Edits to a nanobody against a NifB/NifX family protein

The target is a NifB/NifX family molybdenum-iron cluster-binding protein from Sporomusaceae.

Target sequence: MARKVAIASSDGVFINQHFGRAQQFQIYALDAQLQKFVLEEVRQTQGICSQQQHQPSLLSEKVAALSDCQMVLASRIGPGAADALLERGIEPYVVADFIEDALEKIAVFWQRQRRFFS

Starting nanobody, numbered sequentially rather than by an antibody scheme: QVQLQESGGGLVQAGGSLRLSCTASGRTDIITSMGWFRQAPGKEREFVATVALIFGNTDYADSVKGRFTISRDNAKNTVYLQMNSLKPEDTAVYYCAARARGRSASEGGYQYWGQGTQVTVSS

Structure prediction before any mutation:
Amino acid sequence: MARKVAIASSDGVFINQHFGRAQQFQIYALDAQLQKFVLEEVRQTQGICSQQQHQPSLLSEKVAALSDCQMVLASRIGPGAADALLERGIEPYVVADFIEDALEKIAVFWQRQRRFFS
Amino acid sequence: QVQLQESGGGLVQAGGSLRLSCTASGRTDIITSMGWFRQAPGKEREFVATVALIFGNTDYADSVKGRFTISRDNAKNTVYLQMNSLKPEDTAVYYCAARARGRSASEGGYQYWGQGTQVTVSS
């Protein structure tokens, strides 16, 4: 099963969006043959303003739309959103970096973790 | 199951430096961040520093900012605490701690702890 990372970005280059306000996510999947991430789709989501944070169904729907991903990267993730992501097995990361650089760090880290050391 | 082993504690004169190490073993694949806490006699355990393992972002207690530096070496499953300009008030047992994936920082977040290493700063 392909491992996927959702990235909150408005320009497809930099991780520049807050999780709750992001209206799109770049969905990258790890290509097993290339051992690198490839953009799979740009997925649309509804932005949630601060007043709508009292509507947990909006947050739940946003998180559910990303349920196929193992990680979410955003420039900011509020604690309620982080908890909701974790409850669905999605690891939240606050990162302000170029997408390519962040994905390389993930790929290297996952490669080392897969080489379990007996 | 994750085990954490600290090393590098000892006696040092005020103004001196000391470097602590903590190596993780076992299910290291589940660890997302590692950090340091300390406890002086008669006081509550307090946060010192933390580092996220994938991206390297760090956080520090105000009392150590500018003097202590946390770093990681993921290839060795090890984090380090470089302690400079040490003060007698830094005297404590220093504990390594690790946060597992799927655990919220808002829940107090550290599931694995080392046995601690004594740091004593003499005047």

All structures and binding outcomes here are computed predictions, and none has been checked by experiment.

Variant 1. The starting design is the first reference, and the edits are isoleucine 54 to threonine in CDR2, with serine 104 to alanine and serine 106 to tryptophan in CDR3. Ile54 rests against target Tyr93, Lys105, Ile106 and Phe109, Ser104 grazes target Leu86, and Ser106 has no lasting contact. Predicted binding is greatly reduced. No reliable complex emerges. Threonine may be too small and polar for this largely hydrophobic patch, though the CDR3 edits could also contribute.

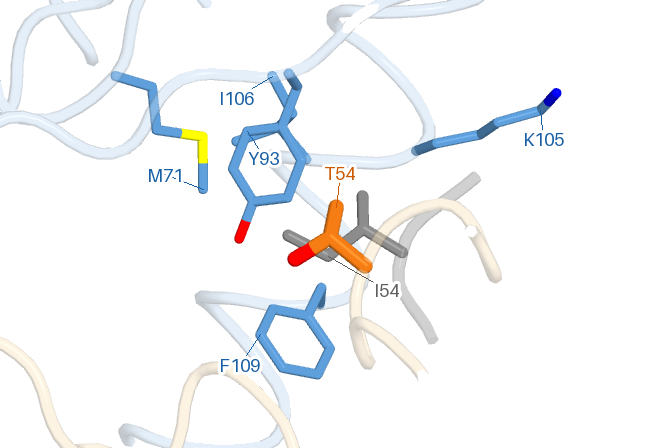
Isoleucine 54 to threonine, with the old side chain gray, the new one orange, and target residues including Tyr93, Ile106 and Phe109 blue. Dashes in these pictures mark polar contacts in a single prediction; the discussion ignores those that don't recur across predictions.

Variant 2. Two CDR1 edits take threonine 32 to proline and serine 33 to threonine. Thr32 only brushes target Glu91 and Tyr93, and Ser33 has no regular partner. Predicted affinity rises, and this becomes the reference. Pro32 sits against target Glu91, while Thr33 stays unengaged. Binder Thr28 gains a hydrogen bond to target Gln113, and Ile54 trades target Lys105 for Met71. Proline may stiffen the loop in a useful shape, but the edits are not tested separately.

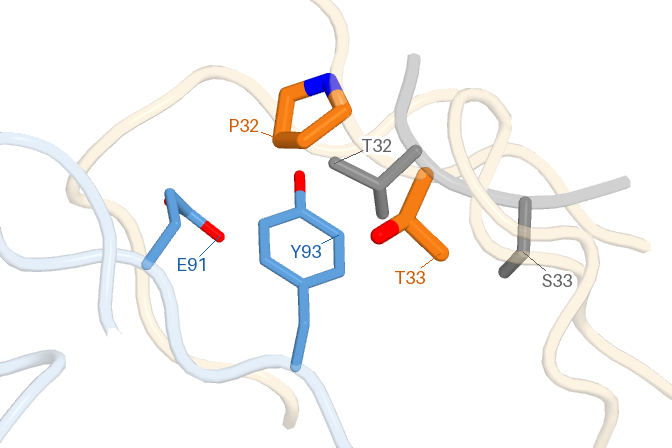
Threonine 32 to proline and serine 33 to threonine, with target Glu91 and Tyr93.

Variant 3. The edits are asparagine 57 to methionine in CDR2 and arginine 101 to lysine in CDR3. Asn57 hydrogen-bonds to the backbone of target Val94, and Arg101 lies against target Glu91. The calculation strongly disfavors the pair. The binder can no longer be placed with confidence. Methionine cannot reproduce the amide's hydrogen bond, a plausible cost, although lysine may share the blame.

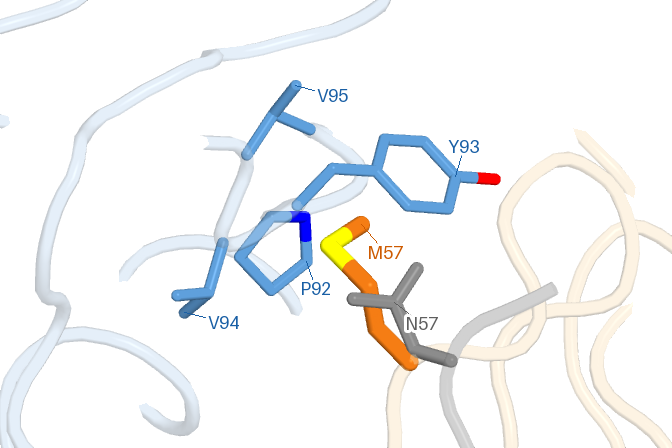
Asparagine 57 to methionine, beside target Pro92 through Val95.

Variant 4. Each binding loop takes an edit: aspartate 29 to glutamate, alanine 52 to aspartate and arginine 101 to phenylalanine. Asp29 has a backbone hydrogen bond to target Gln113 and touches Phe117, Ala52 skims target Tyr93, and Arg101 contacts target Glu91. The variant outperforms the reference in silico and replaces it. In a shifted pose, Phe101 nestles against target Met71, Glu91, Phe109 and Trp110, Asp52 against target Tyr93, and Glu29 against target Gln113. An aromatic ring probably suits the mostly nonpolar surface under Phe101, though the gain belongs to the edits jointly.

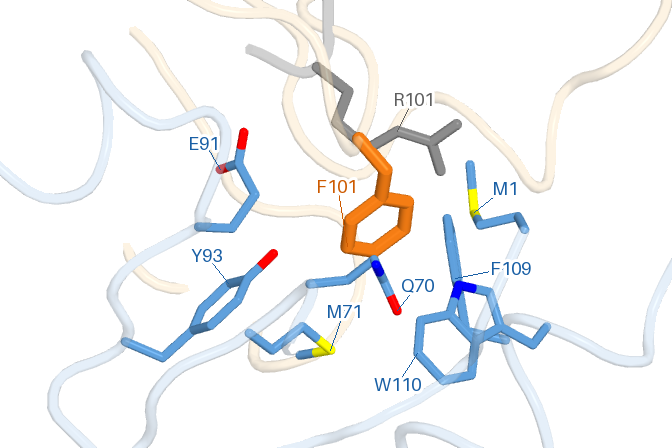
Arginine 101 to phenylalanine, with target residues including Met71, Glu91, Phe109 and Trp110.

Variant 5. This changes proline 32 to tyrosine and, in CDR2, phenylalanine 55 to serine. Pro32 touches target Glu91, while Phe55 lies between target strand residues Leu73, Tyr93 and Val95 and helix residues Ala102, Lys105 and Ile106. Predicted affinity falls steeply. There is no dependable bound structure to inspect. Serine likely leaves the hydrophobic groove unfilled, and tyrosine may also disturb CDR1.

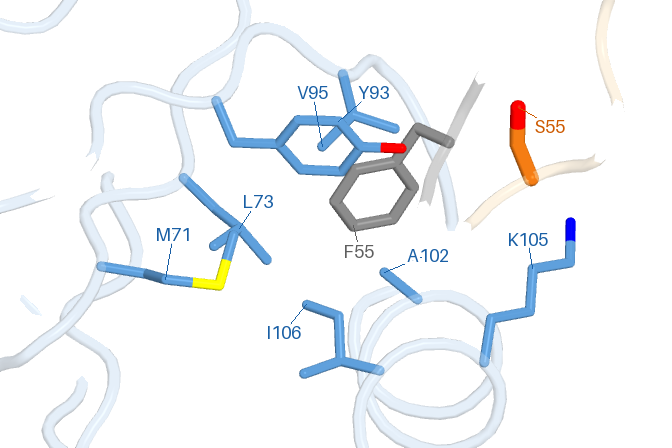
Phenylalanine 55 to serine, among target residues including Leu73, Tyr93, Val95 and Ile106.

Variant 6. All edits fall in CDR2: aspartate 52 to leucine, leucine 53 to lysine and phenylalanine 55 to leucine. Asp52 contacts target Tyr93, Leu53 leans on target Phe109, and Phe55 fills the groove. The set is predicted to destabilize the complex severely. No trustworthy binding mode results. A charge beside target Phe109 and a smaller side chain in the groove could each weaken the packing.

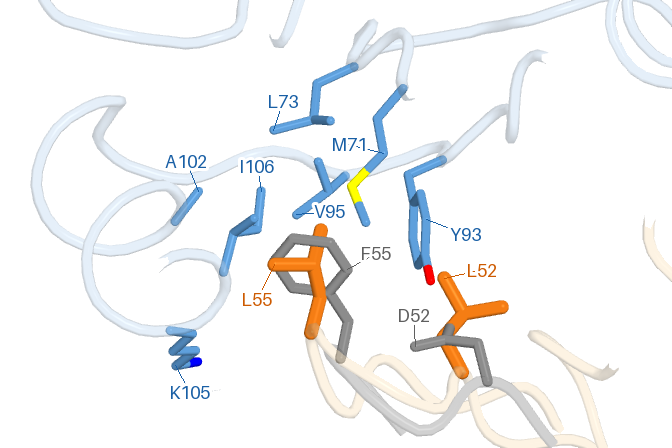
Phenylalanine 55 to leucine and aspartate 52 to leucine, with target residues including Leu73, Tyr93 and Val95.

Variant 7. The edits are glutamate 29 to aspartate, proline 32 to valine and, in CDR3, alanine 105 to tyrosine. Glu29 touches target Gln113, Pro32 touches target Glu91, and Ala105 just reaches target Leu86 and Glu87. The variant underperforms in silico by a wide margin. Asp29, Val32 and Tyr105 meet target Phe116, Phe109 and Glu87, respectively. Hydrogen bonds from binder Thr28 to target Gln113 and binder Gly102 to target Gly89 disappear, suggesting that the new contacts come at the expense of overall fit.

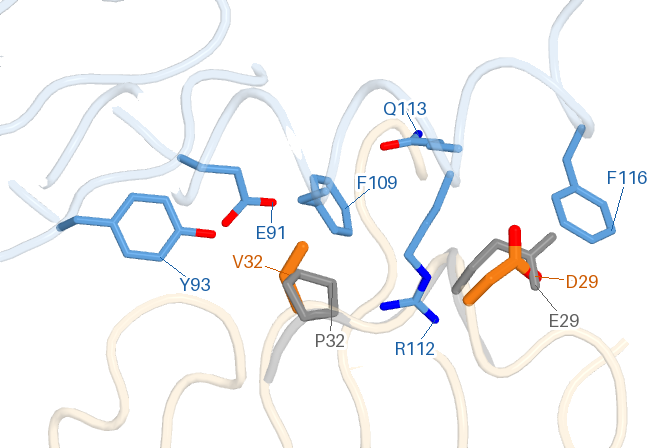
Glutamate 29 to aspartate and proline 32 to valine near target Glu91, Phe109, Gln113 and Phe116, with the old binder overlaid on the new pose.

Variant 8. CDR3 receives alanine 105 to arginine and glycine 108 to serine. Ala105 lightly contacts target Leu86 and Glu87, and Gly108 has no persistent contact. Predicted binding is sharply reduced. The pose moves, and neither new residue engages the target. Binder Arg103 gains a salt bridge to target Asp83, but binder Pro32, Arg99 and Phe101 lose their respective contacts with target Glu91, Leu86 and Met71. The loop may depend on glycine's backbone freedom, although that edit is not isolated.

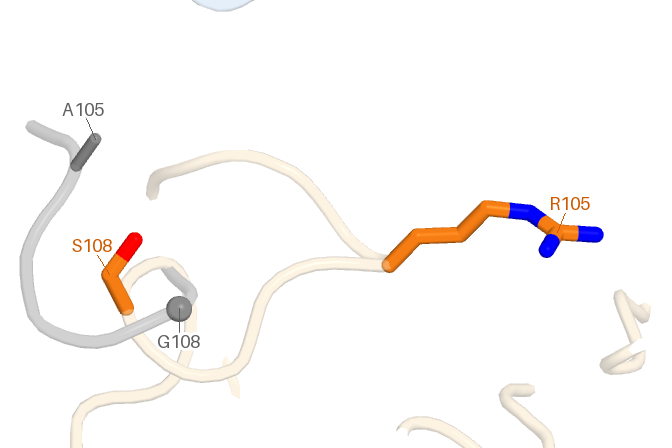
Alanine 105 to arginine and glycine 108 to serine, with the old binder overlaid on the new pose and no target residue near enough to draw.

Variant 9. This pairs glutamate 29 to asparagine with phenylalanine 55 to leucine. Glu29 rests on target Gln113, and Phe55 spans the groove. Predicted affinity falls far below that of the reference. Asn29 adds a hydrogen bond to the backbone of target Trp110. Leu55 keeps target Tyr93, Val95 and Lys105 but misses Leu73, Ala102 and Ile106. Hydrophobic character alone seems insufficient here, and the groove probably needs the ring's size and reach.

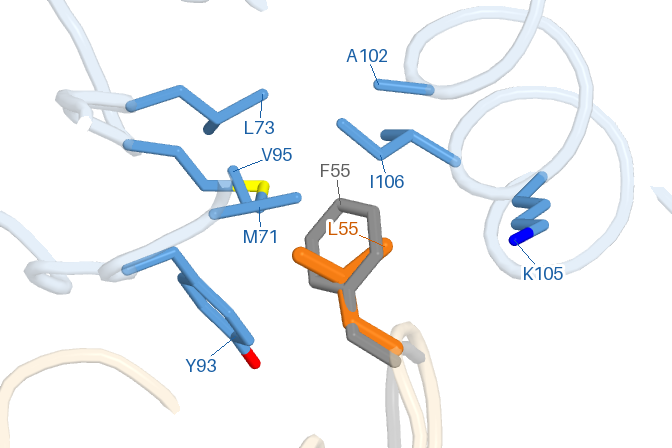
Phenylalanine 55 to leucine, with target residues including Leu73, Tyr93, Ala102 and Ile106.

Variant 10. The edits are isoleucine 30 to aspartate in CDR1, with alanine 105 to arginine and tyrosine 110 to tryptophan in CDR3. Ile30 and Tyr110 lack stable contacts, and Ala105 grazes target Leu86 and Glu87. Predicted binding is improved, making this the reference. Asp30 forms a salt bridge with target Arg3. Arg105 lies along target Leu86, pairs with the charge of Glu91 and hydrogen-bonds to the Pro92 backbone, while binder Trp110 remains unengaged. Complementary charges likely explain the gain. Arg105 finds no partner in variant 8, so its value appears to depend on the accompanying edits.

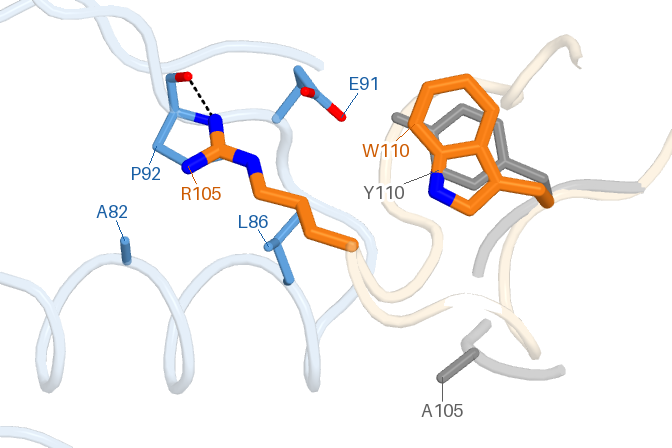
Alanine 105 to arginine and tyrosine 110 to tryptophan, with target Leu86, Glu91 and Pro92 and the old binder overlaid on the new pose.

Variant 11. This combines glutamate 29 to aspartate, proline 32 to valine and arginine 105 to alanine. Glu29 has a backbone hydrogen bond to target Trp110, Pro32 now skims target Tyr93 and Phe109, and Arg105 holds target Leu86, Glu91 and Pro92. The combination is heavily disfavored by the calculation. Asp29 keeps only glancing contacts, Val32 meets target Glu91, and Ala105 retains only target Leu86. Binder Phe101 also loses target Glu91 and Phe109, so the cost probably involves both polar bonds and aromatic packing.

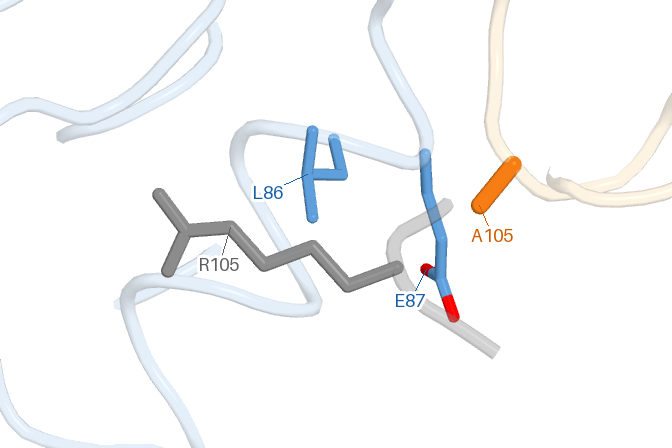
Arginine 105 to alanine near target Leu86 and Glu87, with the old binder overlaid on the new pose.

Variant 12. Glutamate 29 to aspartate and arginine 105 to alanine recur, with Pro32 kept. In the reference, Glu29 bonds to target Trp110, and Arg105 to target Glu91 and Pro92. Predicted affinity falls. Asp29 forms a salt bridge with target Arg3, but binder Arg27 also comes near that positive charge. Ala105 makes a backbone hydrogen bond with target Leu86, apparently not enough to replace arginine's interactions. The loss is smaller than in variant 11, suggesting that proline suits position 32 better than valine in this background.

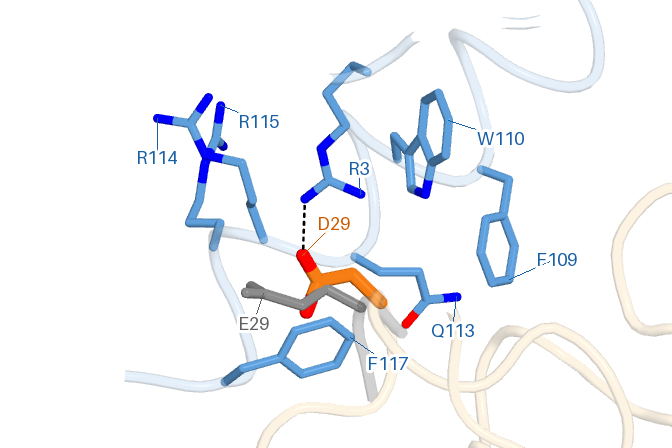
Glutamate 29 to aspartate, with target residues including Arg3, Trp110 and Gln113.

Variant 13. Here glutamate 29 to aspartate accompanies proline 32 to valine, with Arg105 kept. Glu29 bonds through its backbone to target Trp110, and Pro32 brushes target Tyr93 and Phe109. The variant underperforms in silico. The Asp29 backbone bonds to target Gln113 instead, and Val32 makes only faint contact. Binder Thr28 loses its hydrogen bond, and Phe101 parts from target Phe109 and Trp110, so CDR1 may help position CDR3. Variant 11 differs only by having Ala105 and fares worse, which supports a contribution from arginine.

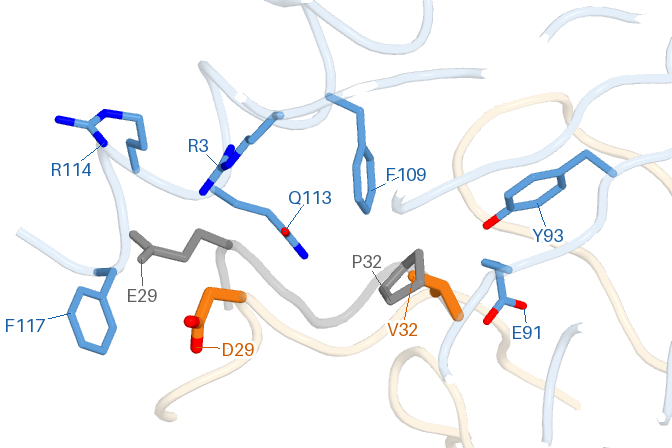
Glutamate 29 to aspartate and proline 32 to valine, with target residues including Glu91, Tyr93, Phe109 and Gln113.

Variant 14. The edits are aspartate 30 to isoleucine, asparagine 57 to serine and arginine 105 to serine. Asp30 and Arg105 form salt bridges with target Arg3 and Glu91, respectively, and Asn57 bonds to the target Val94 backbone. These edits are predicted to destabilize the complex. Ile30 finds no steady partner, Ser57 hardly reaches target Val94, and Ser105 only grazes target Leu86 and Glu87. The missing polar links probably account for the decline, in unknown shares.

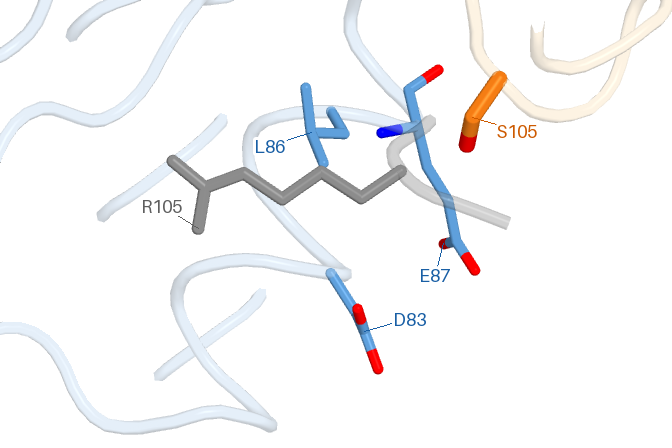
Arginine 105 to serine near target Asp83, Leu86 and Glu87, with the old binder overlaid on the new pose.

Variant 15. This takes glutamate 29 to serine, phenylalanine 101 to glycine and arginine 105 to serine. Glu29 bonds to target Trp110, Phe101 covers target Met71, Glu91, Phe109 and Trp110, and Arg105 pairs with target Glu91. A large reduction in predicted binding follows. Ser29 makes a backbone hydrogen bond to target Gln113, but neither Gly101 nor Ser105 holds a contact. Removing both large side chains likely strips CDR3 of much of its grip.

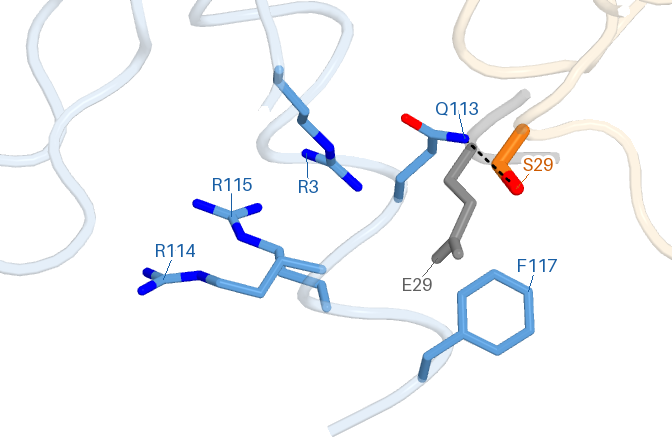
Glutamate 29 to serine, with target residues including Arg3, Gln113 and Phe117.

Variant 16. The edits are isoleucine 31 to methionine in CDR1 and arginine 103 to phenylalanine in CDR3. Ile31 has marginal contact with target Phe109, as does Arg103 with target Leu86 and Glu91. The calculation strongly disfavors this variant. Neither replacement engages the target, binder Glu29 loses its hydrogen bond, and Phe101 loses target Phe109 and Trp110. The edited residues' own contacts do not explain so large an effect; altered loop shape might.

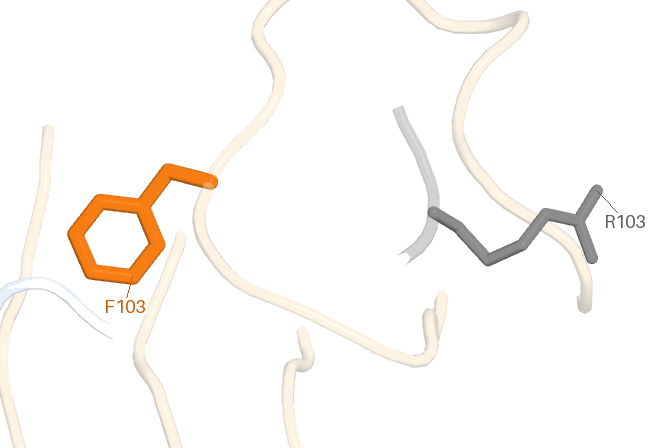
Arginine 103 to phenylalanine, with the old binder overlaid on the new pose and no target residue within drawing range.

The best design overall is variant 10, which carries the edits of variants 2, 4 and 10. Its interface is modelled with confidence, and its predicted binding is greatly improved over the start.

Final sequence: QVQLQESGGGLVQAGGSLRLSCTASGRTEDIPTMGWFRQAPGKEREFVATVDLIFGNTDYADSVKGRFTISRDNAKNTVYLQMNSLKPEDTAVYYCAARAFGRSRSEGGWQYWGQGTQVTVSS

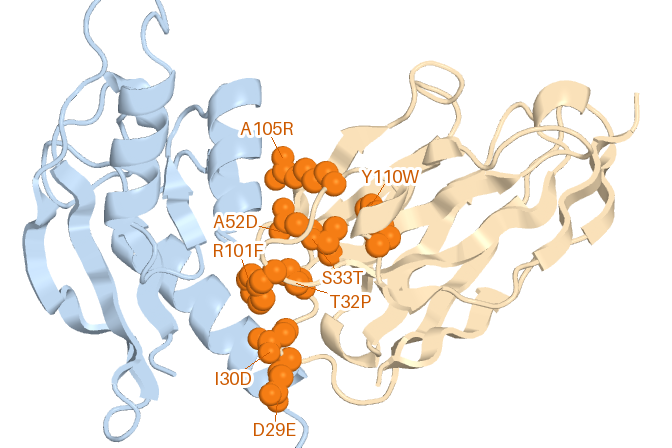
The final complex, with the target pale blue, the binder pale orange and side chains that differ from the start as orange spheres.

The predictions favor a hydrophobic center laid across the target's strands and neighboring helix. Binder Phe55 fills the groove around target Leu73, Tyr93 and Ile106, nonpolar Leu53 and Ile54 cover target Phe109, and aromatic Phe101 extends the packing to target Trp110.

Around this center, they favor matched polar groups: binder Asp30 facing target Arg3, binder Arg99 and Arg105 facing target Glu91, binder Asn57 bonding to the target Val94 backbone, and binder Thr28 and framework Asn77 bonding to target Gln113. Binder Glu29 and Pro32 are best kept, perhaps because they set the shape of CDR1.

The calculations disfavor variants with smaller or more polar side chains in the hydrophobic center, even leucine at binder position 55, and those that give up the surrounding polar links. Binder Ile31, Arg103 and Gly108 also call for caution despite little or no direct contact. Because the edits come in groups, most of these single-position preferences remain inferences.